The target was a DUF192 domain-containing protein from Chloroflexota.

Target sequence: MPARWVTVYNAEGRPLARLRLCRSLACRGRGLMFRRALDEEDGLFFVFPRAGRWETAIHMFFVFFPIAAIWLDEEGRIVHAVEARPFRVYLPPRPARYLIEGSIRLLREAHVGEVWTWREDNGAS

Starting nanobody, numbered sequentially along the chain: QLQLVESGGGLVQAGGSMRLSCAASRNVRLYIMGWHRQAPGKQRELVAKILGEITDYADSVKGRFTISRDNTKNTVYLQMNSLKVEDTAVYYCAARLPLEGEKYWGQGTQVTVSS

The predicted pose of the binder on its target:
Amino acid sequence: MPARWVTVYNAEGRPLARLRLCRSLACRGRGLMFRRALDEEDGLFFVFPRAGRWETAIHMFFVFFPIAAIWLDEEGRIVHAVEARPFRVYLPPRPARYLIEGSIRLLREAHVGEVWTWREDNGAS
Amino acid sequence: QLQLVESGGGLVQAGGSMRLSCAASRNVRLYIMGWHRQAPGKQRELVAKILGEITDYADSVKGRFTISRDNTKNTVYLQMNSLKVEDTAVYYCAARLPLEGEKYWGQGTQVTVSS
Repeated sequence: MPARWVTVYNAEGRPLARLRLCRSLACRGRGLMFRRALDEEDGLFFVFPRAGRWETAIHMFFVFFPIAAIWLDEEGRIVHAVEARPFRVYLPPRPARYLIEGSIRLLREAHVGEVWTWREDNGAS
Repeated sequence: QLQLVESGGGLVQAGGSMRLSCAASRNVRLYIMGWHRQAPGKQRELVAKILGEITDYADSVKGRFTISRDNTKNTVYLQMNSLKVEDTAVYYCAARLPLEGEKYWGQGTQVTVSS
């Protein structure tokens, strides 16, 4: 069974979040649109087909609350982290392969240059 | 449906300047806007793109071309300076939303640079 979730770990190996895996074009296009809120463990882990700056740009159209947007390169290094606000667009300054959209509290953990890791799982929770 | 209409092309001597415009049929503030060109017998290539205030350029035009936008007029510009004969091409405006695969194209405008 393909993984539906990923657990993300900081540079020290501490678990930070359990996020829904988001690989398809449809999932990436929808993102967190039309959600009323996001709790601390809610969010998406985007996997893009290739690394890029423009391929990983986001818009906050129909996302009505601030979120953490954290871009990771192919090695899992944070290249960009912002509080993404409604009706704005964001583009990383360097190529990314993965994107975390989640609770704004993740920003306290996200420092550009740090390497995060993750595990994909088929967990029932 | 988004419609894009290019204007400003024509004939210009090498070393000259020209400004292309791309009028969008609706607000494009959240779109990745770009200019592409296709010379006879060649593949269409990216020239410049813009999202918000962030820009990127093909190596062959860096320092000579500037992409800009006026969101109050839903218009994107390409200022082309120090034009060369190899800049001769049909120039196309393009638009898409981030994270979406759909791309909209204008009809193109001819730019011809004579020596």

All structures and outcomes described here were computed, and none was measured in an experiment.

## Position 30 in CDR1

Following mutation of leucine 30 to isoleucine, predicted binding to the target was enhanced. Leu30 had rested against target Phe61 and Val89; isoleucine kept both and also reached His59, while binder Leu99 picked up target Thr56. The two side chains are the same size, so branching nearer the backbone probably fitted this largely aromatic patch better. This mutant became the current lead.

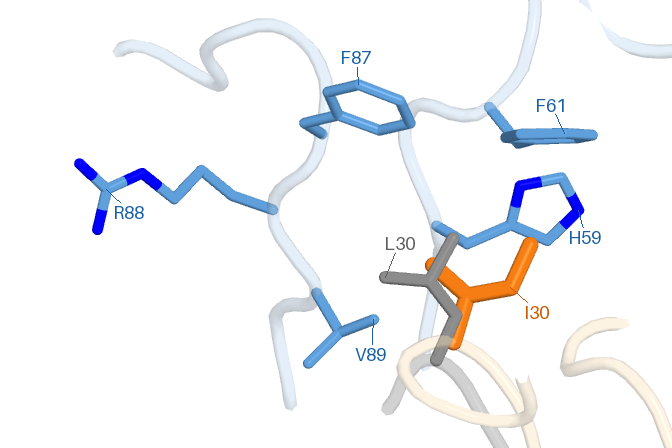
Leucine 30 to isoleucine, with the old side chain in gray, the new one in orange, and target His59, Phe61, Phe87, Arg88 and Val89 in blue. Throughout, dashed lines are the polar contacts of just the one model drawn; only those that persist from model to model count as bonds in the text.

## Position 96 in CDR3

Carrying arginine 96 to glutamine, the nanobody was predicted to bind much like the current lead. Arg96 only grazed target Trp54, and glutamine made no lasting contact, so there was apparently little to lose in this background. Arginine stayed.

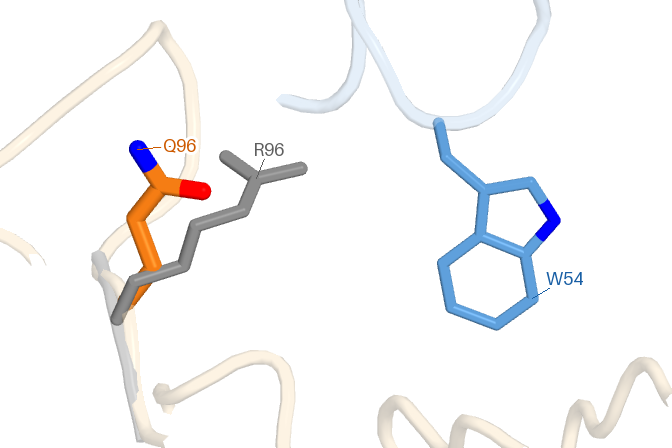
Arginine 96 to glutamine, with target Trp54.

## Positions 99 and 101 in CDR3

The prediction for leucine 99 to arginine with glycine 101 to aspartate was stronger binding. Leu99 had lain against target Arg28, Phe48, Thr56, Ala57 and Ile58. Arginine kept Arg28 and Ile58, and added a hydrogen bond to the His59 backbone and a salt bridge to target Glu101. Where glycine had offered no stable contact, binder Asp101 met target Leu25 and paired with Arg28. Binder Arg96 also gained a hydrogen bond to the backbone of target Trp54.

Complementary charges plausibly helped, though this mutant could not separate the two mutations. Both were carried forward.

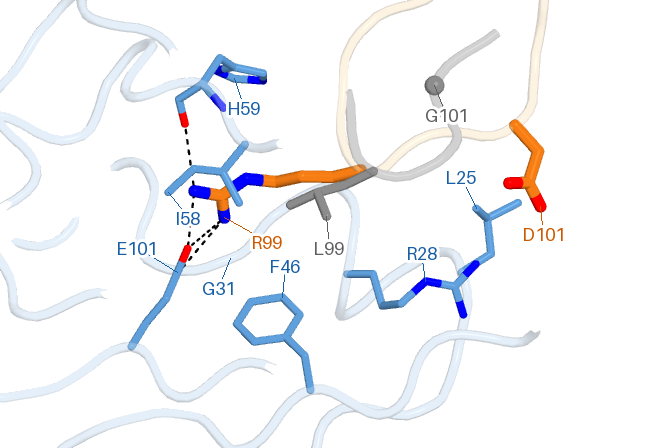
Leucine 99 to arginine and glycine 101 to aspartate, among target residues including Leu25, Arg28, Ile58, His59 and Glu101.

## Position 49 in CDR2

As for lysine 49 to tyrosine, modelled binding was far looser than the current lead's. Both side chains lay against target Trp54, so the contacts did not explain the drop. A rigid ring may have fitted poorly where a slender, flexible chain could adapt. Lysine was retained.

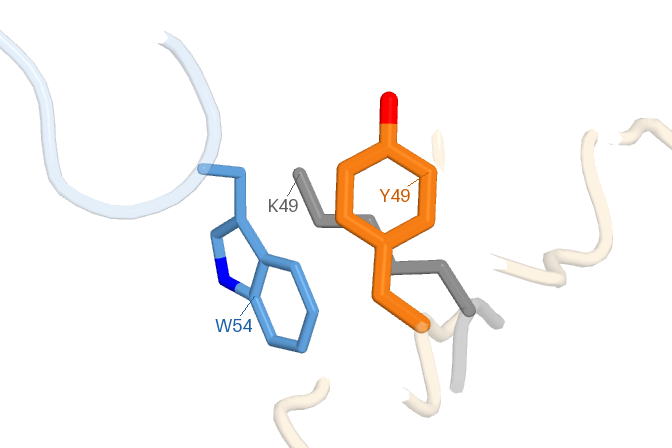
Lysine 49 to tyrosine, beside target Trp54.

## Positions 98 and 100 in CDR3

After mutation of proline 98 to serine and glutamate 100 to tyrosine, predicted binding was sharply reduced. Pro98 had sat on target Ala57, Ile58 and His59, while Glu100 only brushed Leu25 and Gly29. The mutant could not be placed reliably on the target, leaving its contacts unknown. Losing proline may have loosened the loop, or tyrosine may have been too bulky. Neither was kept.

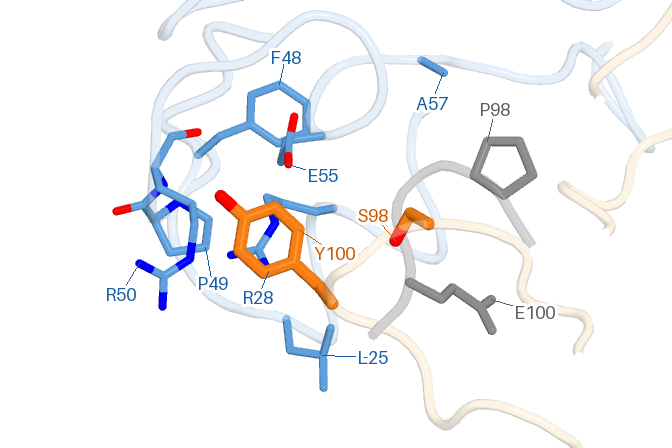
Proline 98 to serine and glutamate 100 to tyrosine, overlaid on the earlier design's pose, near target residues including Leu25, Arg28, Phe48 and Ala57.

## Position 98 alone

With proline 98 changed to threonine, the nanobody was expected to bind about as well as the current lead. Threonine only skimmed target Ala57, Ile58 and His59, and binder Ile30 lost target Val89. In exchange, binder Arg29 reached target Phe61, Glu100 settled against target Leu25, and the Arg99 backbone hydrogen-bonded to target Arg28. These shifts may have cancelled out, and the proline ring seemed dispensable. The lead was unchanged.

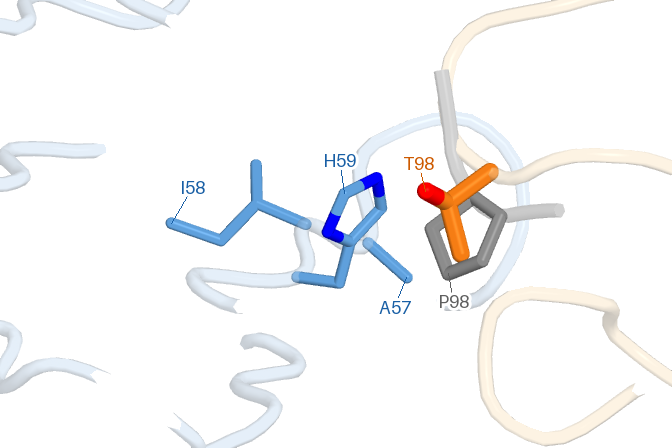
Proline 98 to threonine, with target Ala57, Ile58 and His59.

## Position 56 in CDR2

The expectation for aspartate 56 to leucine was weaker binding. Either residue touched target Trp54, and the mutant even added contacts, from binder Leu51, Arg99 and Glu100 to target Leu91, Ala57 and Gly29 respectively. The contacts thus gave no reason for the loss, but a greasier neighbour for the tryptophan was evidently no benefit. Aspartate stayed.

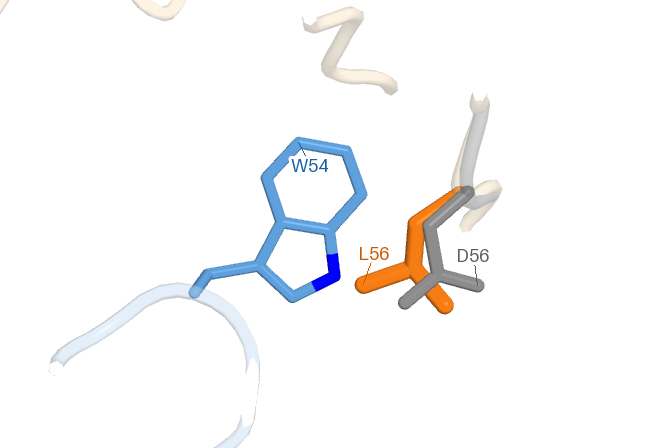
Aspartate 56 to leucine, beside target Trp54.

## Positions 30, 98 and 100

Turning to isoleucine 30 to asparagine, proline 98 to valine and glutamate 100 to leucine, the combination was predicted to bind more tightly. Asn30 kept target His59 but gave up Phe61 and Val89, and Val98 held Ile58 and His59 without Ala57. Leu100 nestled against target Leu25, Arg28 and Gly29, a helical stretch that glutamate had hardly engaged. Binder Arg29 gained target Phe61, while Arg99 traded target Ile58 for Phe46 and bonded through its backbone to Arg28.

Nonpolar packing by Leu100 was an attractive explanation, but no mutant isolated it. All three mutations entered the current lead.

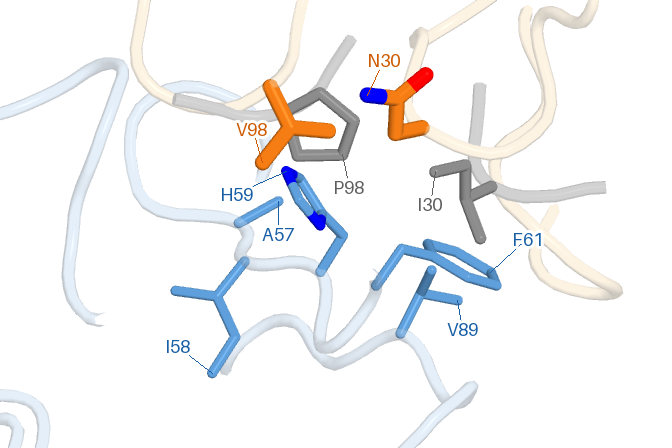
Proline 98 to valine and isoleucine 30 to asparagine, with target Ala57, Ile58, His59, Phe61 and Val89.

## Charge at position 56

Following mutation of aspartate 56 to arginine, computed binding was reduced. Contact with target Trp54 persisted, again leaving no visible cause. Since leucine and arginine both fell short, aspartate's small size or negative charge probably mattered, and it was retained.

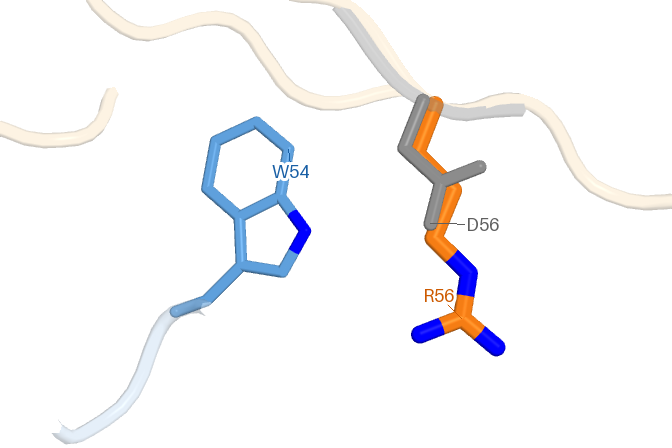
Aspartate 56 to arginine, beside target Trp54.

## Size at position 98

Carrying valine 98 to leucine, the nanobody was predicted to bind worse than the current lead. Leucine added target Ala57 to the Ile58 and His59 contacts, but neighbouring binder Arg99 lost target Phe48 and regained Ile58. The longer side chain may have nudged that arginine out of a better seat. Valine stayed.

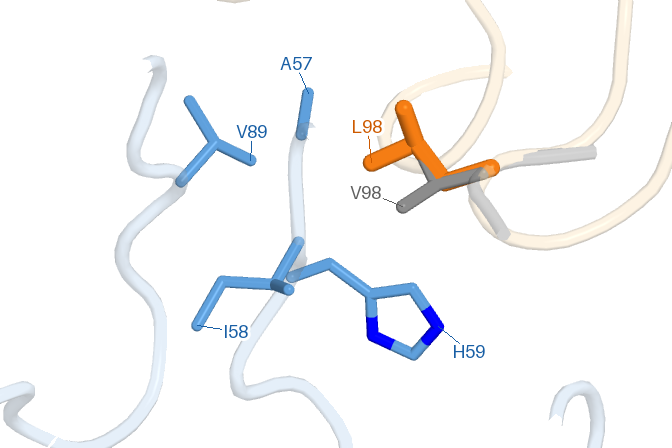
Valine 98 to leucine, with target Ala57, Ile58, His59 and Val89.

## Position 51 in CDR2

Leucine 51 to isoleucine was expected to weaken binding. Both isomers touched target Trp54 and Val89, so any difference presumably lay in finer details of shape. The swap that had helped at position 30 did not transfer here, and leucine remained.

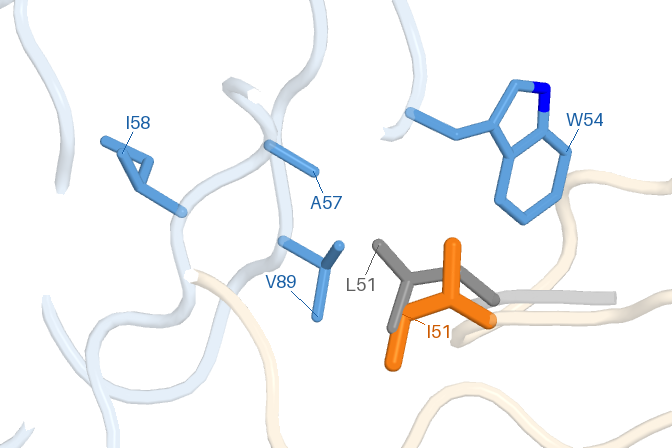
Leucine 51 to isoleucine, with target Trp54, Ala57, Ile58 and Val89.

## Position 30 revisited

As for asparagine 30 to isoleucine, modelled binding was tighter. Asparagine had touched only target His59, whereas isoleucine also reached Phe61 and Phe62, natural partners for a hydrocarbon side chain. The gain came even though binder Arg99 lost its salt bridge to target Glu101. This suggested that the earlier triple mutant had advanced despite its asparagine. Ile30 rejoined the current lead.

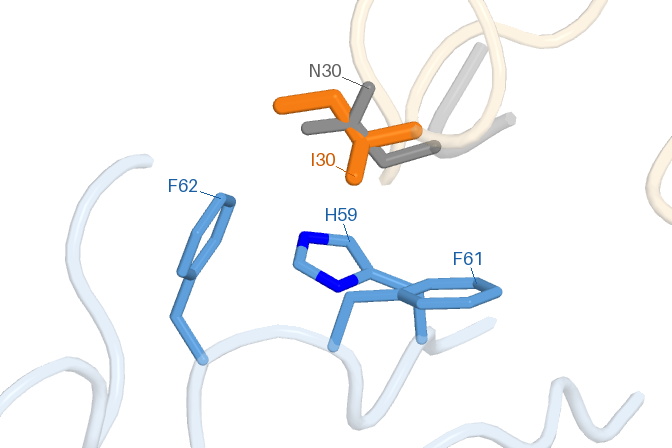
Asparagine 30 to isoleucine, with target His59, Phe61 and Phe62.

## An aromatic residue at position 96

After mutation of arginine 96 to tryptophan, predicted binding was greatly reduced. The hydrogen bond to the target Trp54 backbone vanished, and tryptophan found no stable partner. Binder Arg99 also lost its bond to target Gly29, and Leu100 slipped off target Arg28. A Val98 contact with target Ala57 and the return of Arg99's salt bridge did not compensate.

Unlike the earlier glutamine, tryptophan replaced an arginine that was by now hydrogen-bonded, and its bulk may also have disturbed the loop. The mutant was set aside.

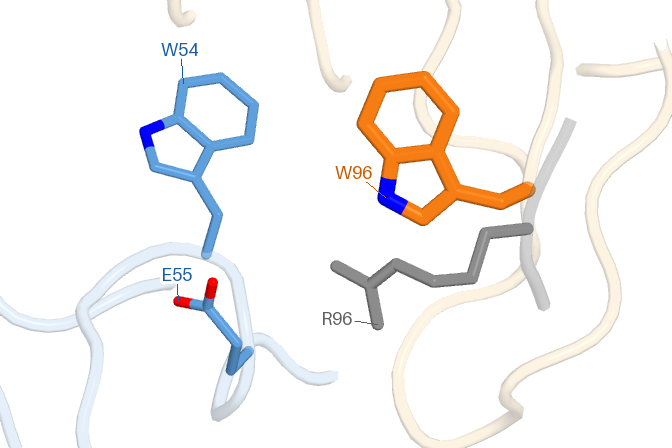
Arginine 96 to tryptophan, with target Trp54 and Glu55.

## Positions 49, 99 and 100

Bearing lysine 49 to isoleucine, arginine 99 to tryptophan and leucine 100 to glutamine, the nanobody was predicted to bind far worse. In the current lead, Lys49 touched target Trp54, Leu100 covered the target helix, and Arg99 bonded to the backbone of target Arg28 and Gly29 while lying against Phe46 and Phe48. No trustworthy binding arrangement emerged for the mutant, so the loss could not be traced to any one mutation. None was kept.

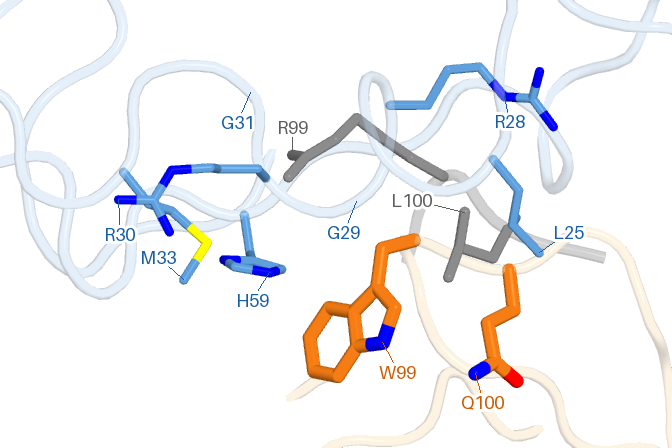
Arginine 99 to tryptophan and leucine 100 to glutamine, among target residues including Leu25, Arg28, Gly29 and His59.

## Positions 30 and 96

The prediction for isoleucine 30 to valine with arginine 96 to threonine was weaker binding. Valine held target His59 and Phe61 but lost Phe62, and threonine did not replace the hydrogen bond to the target Trp54 backbone. Both side chains were probably too short to reach, and either could have accounted for the result. The current lead stood.

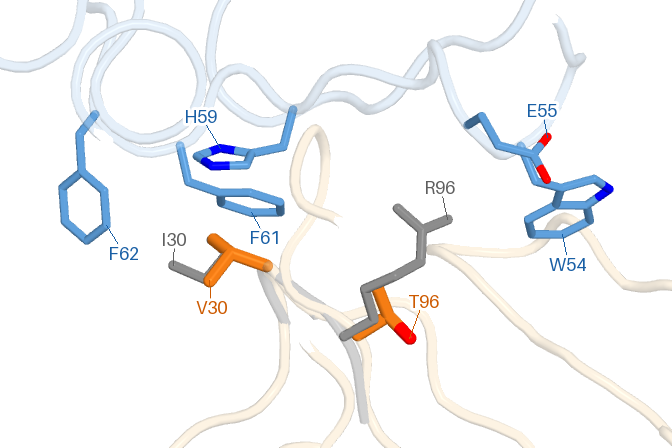
Isoleucine 30 to valine and arginine 96 to threonine, with target Trp54, Glu55, His59, Phe61 and Phe62.

## Position 97 in CDR3

In the case of leucine 97 to arginine, computed binding was tighter. Leucine had made no persistent contact, whereas arginine lay against target Gly29 and hydrogen-bonded to its backbone. Binder Asp101 also recovered its salt bridge with target Arg28, which had lapsed along the way. Glycine leaves the main chain accessible, which probably suited a long hydrogen-bond donor. This mutant became the current lead.

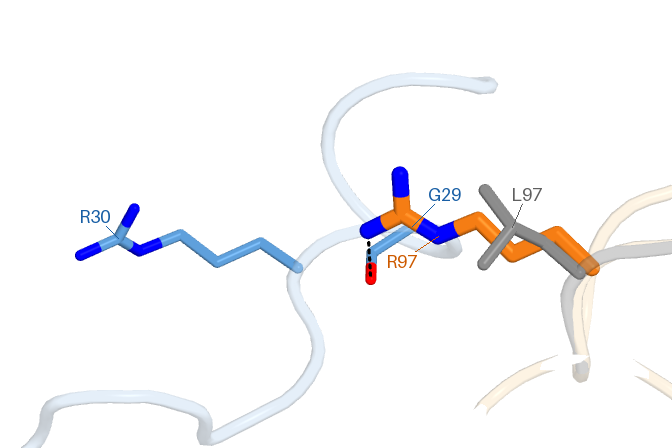
Leucine 97 to arginine, with target Gly29 and Arg30.

## Position 99 alone

Following mutation of arginine 99 to leucine, predicted binding was reduced. Leucine preserved the packing against target Arg28, Phe46 and Phe48, as well as the bond from its own backbone to Arg28. It could not supply the side-chain hydrogen bonds to the backbone of target Arg28 and Gly29, which pointed to those bonds as arginine's advantage. Arg99 stayed.

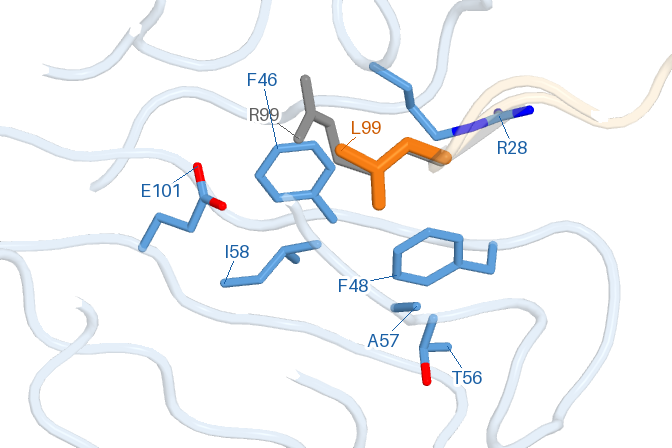
Arginine 99 to leucine, among target residues including Arg28, Phe46, Phe48 and Glu101.

## What the predictions favored

The best design overall was the lead that gained Arg97. It differed from the start by Ile30, Arg97, Val98, Arg99, Leu100 and Asp101, and was predicted to bind far better, with a confidently modelled interface.

Final sequence: QLQLVESGGGLVQAGGSMRLSCAASRNVRIYIMGWHRQAPGKQRELVAKILGEITDYADSVKGRFTISRDNTKNTVYLQMNSLKVEDTAVYYCAARRVRLDEKYWGQGTQVTVSS

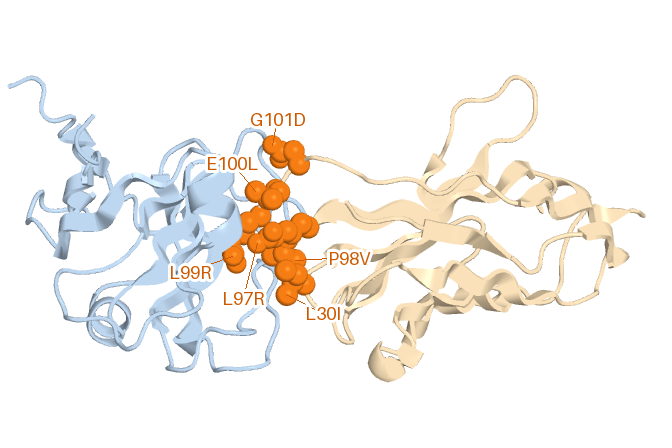
The final complex, with the target in pale blue, the nanobody in pale orange, and side chains that differ from the start as orange spheres.

In CDR3, the predictions favored long hydrogen-bond donors reaching the target's backbone: binder Arg96 to Trp54, Arg97 to Gly29, and Arg99 to Arg28 and Gly29. A compact residue at binder position 98 suited target Ile58 and His59. Nonpolar Leu100 covered the target helix, and acidic Asp101 ended up paired with target Arg28 and Arg50, although neither was tested alone.

In CDR1, isoleucine at 30 was preferred to leucine or asparagine against target His59 and Phe61. In CDR2, the predictions favored keeping Lys49 and Asp56 beside target Trp54, and Leu51 on Val89. Binder Arg29, Ile32 and Ile54 also contacted the target but were never varied.

The changes to avoid, by these predictions, were aromatic bulk at 49 or 96, isoleucine at 51, leucine or arginine at 56, leucine at 98, and replacements that gave up an arginine's established hydrogen bond to the target backbone.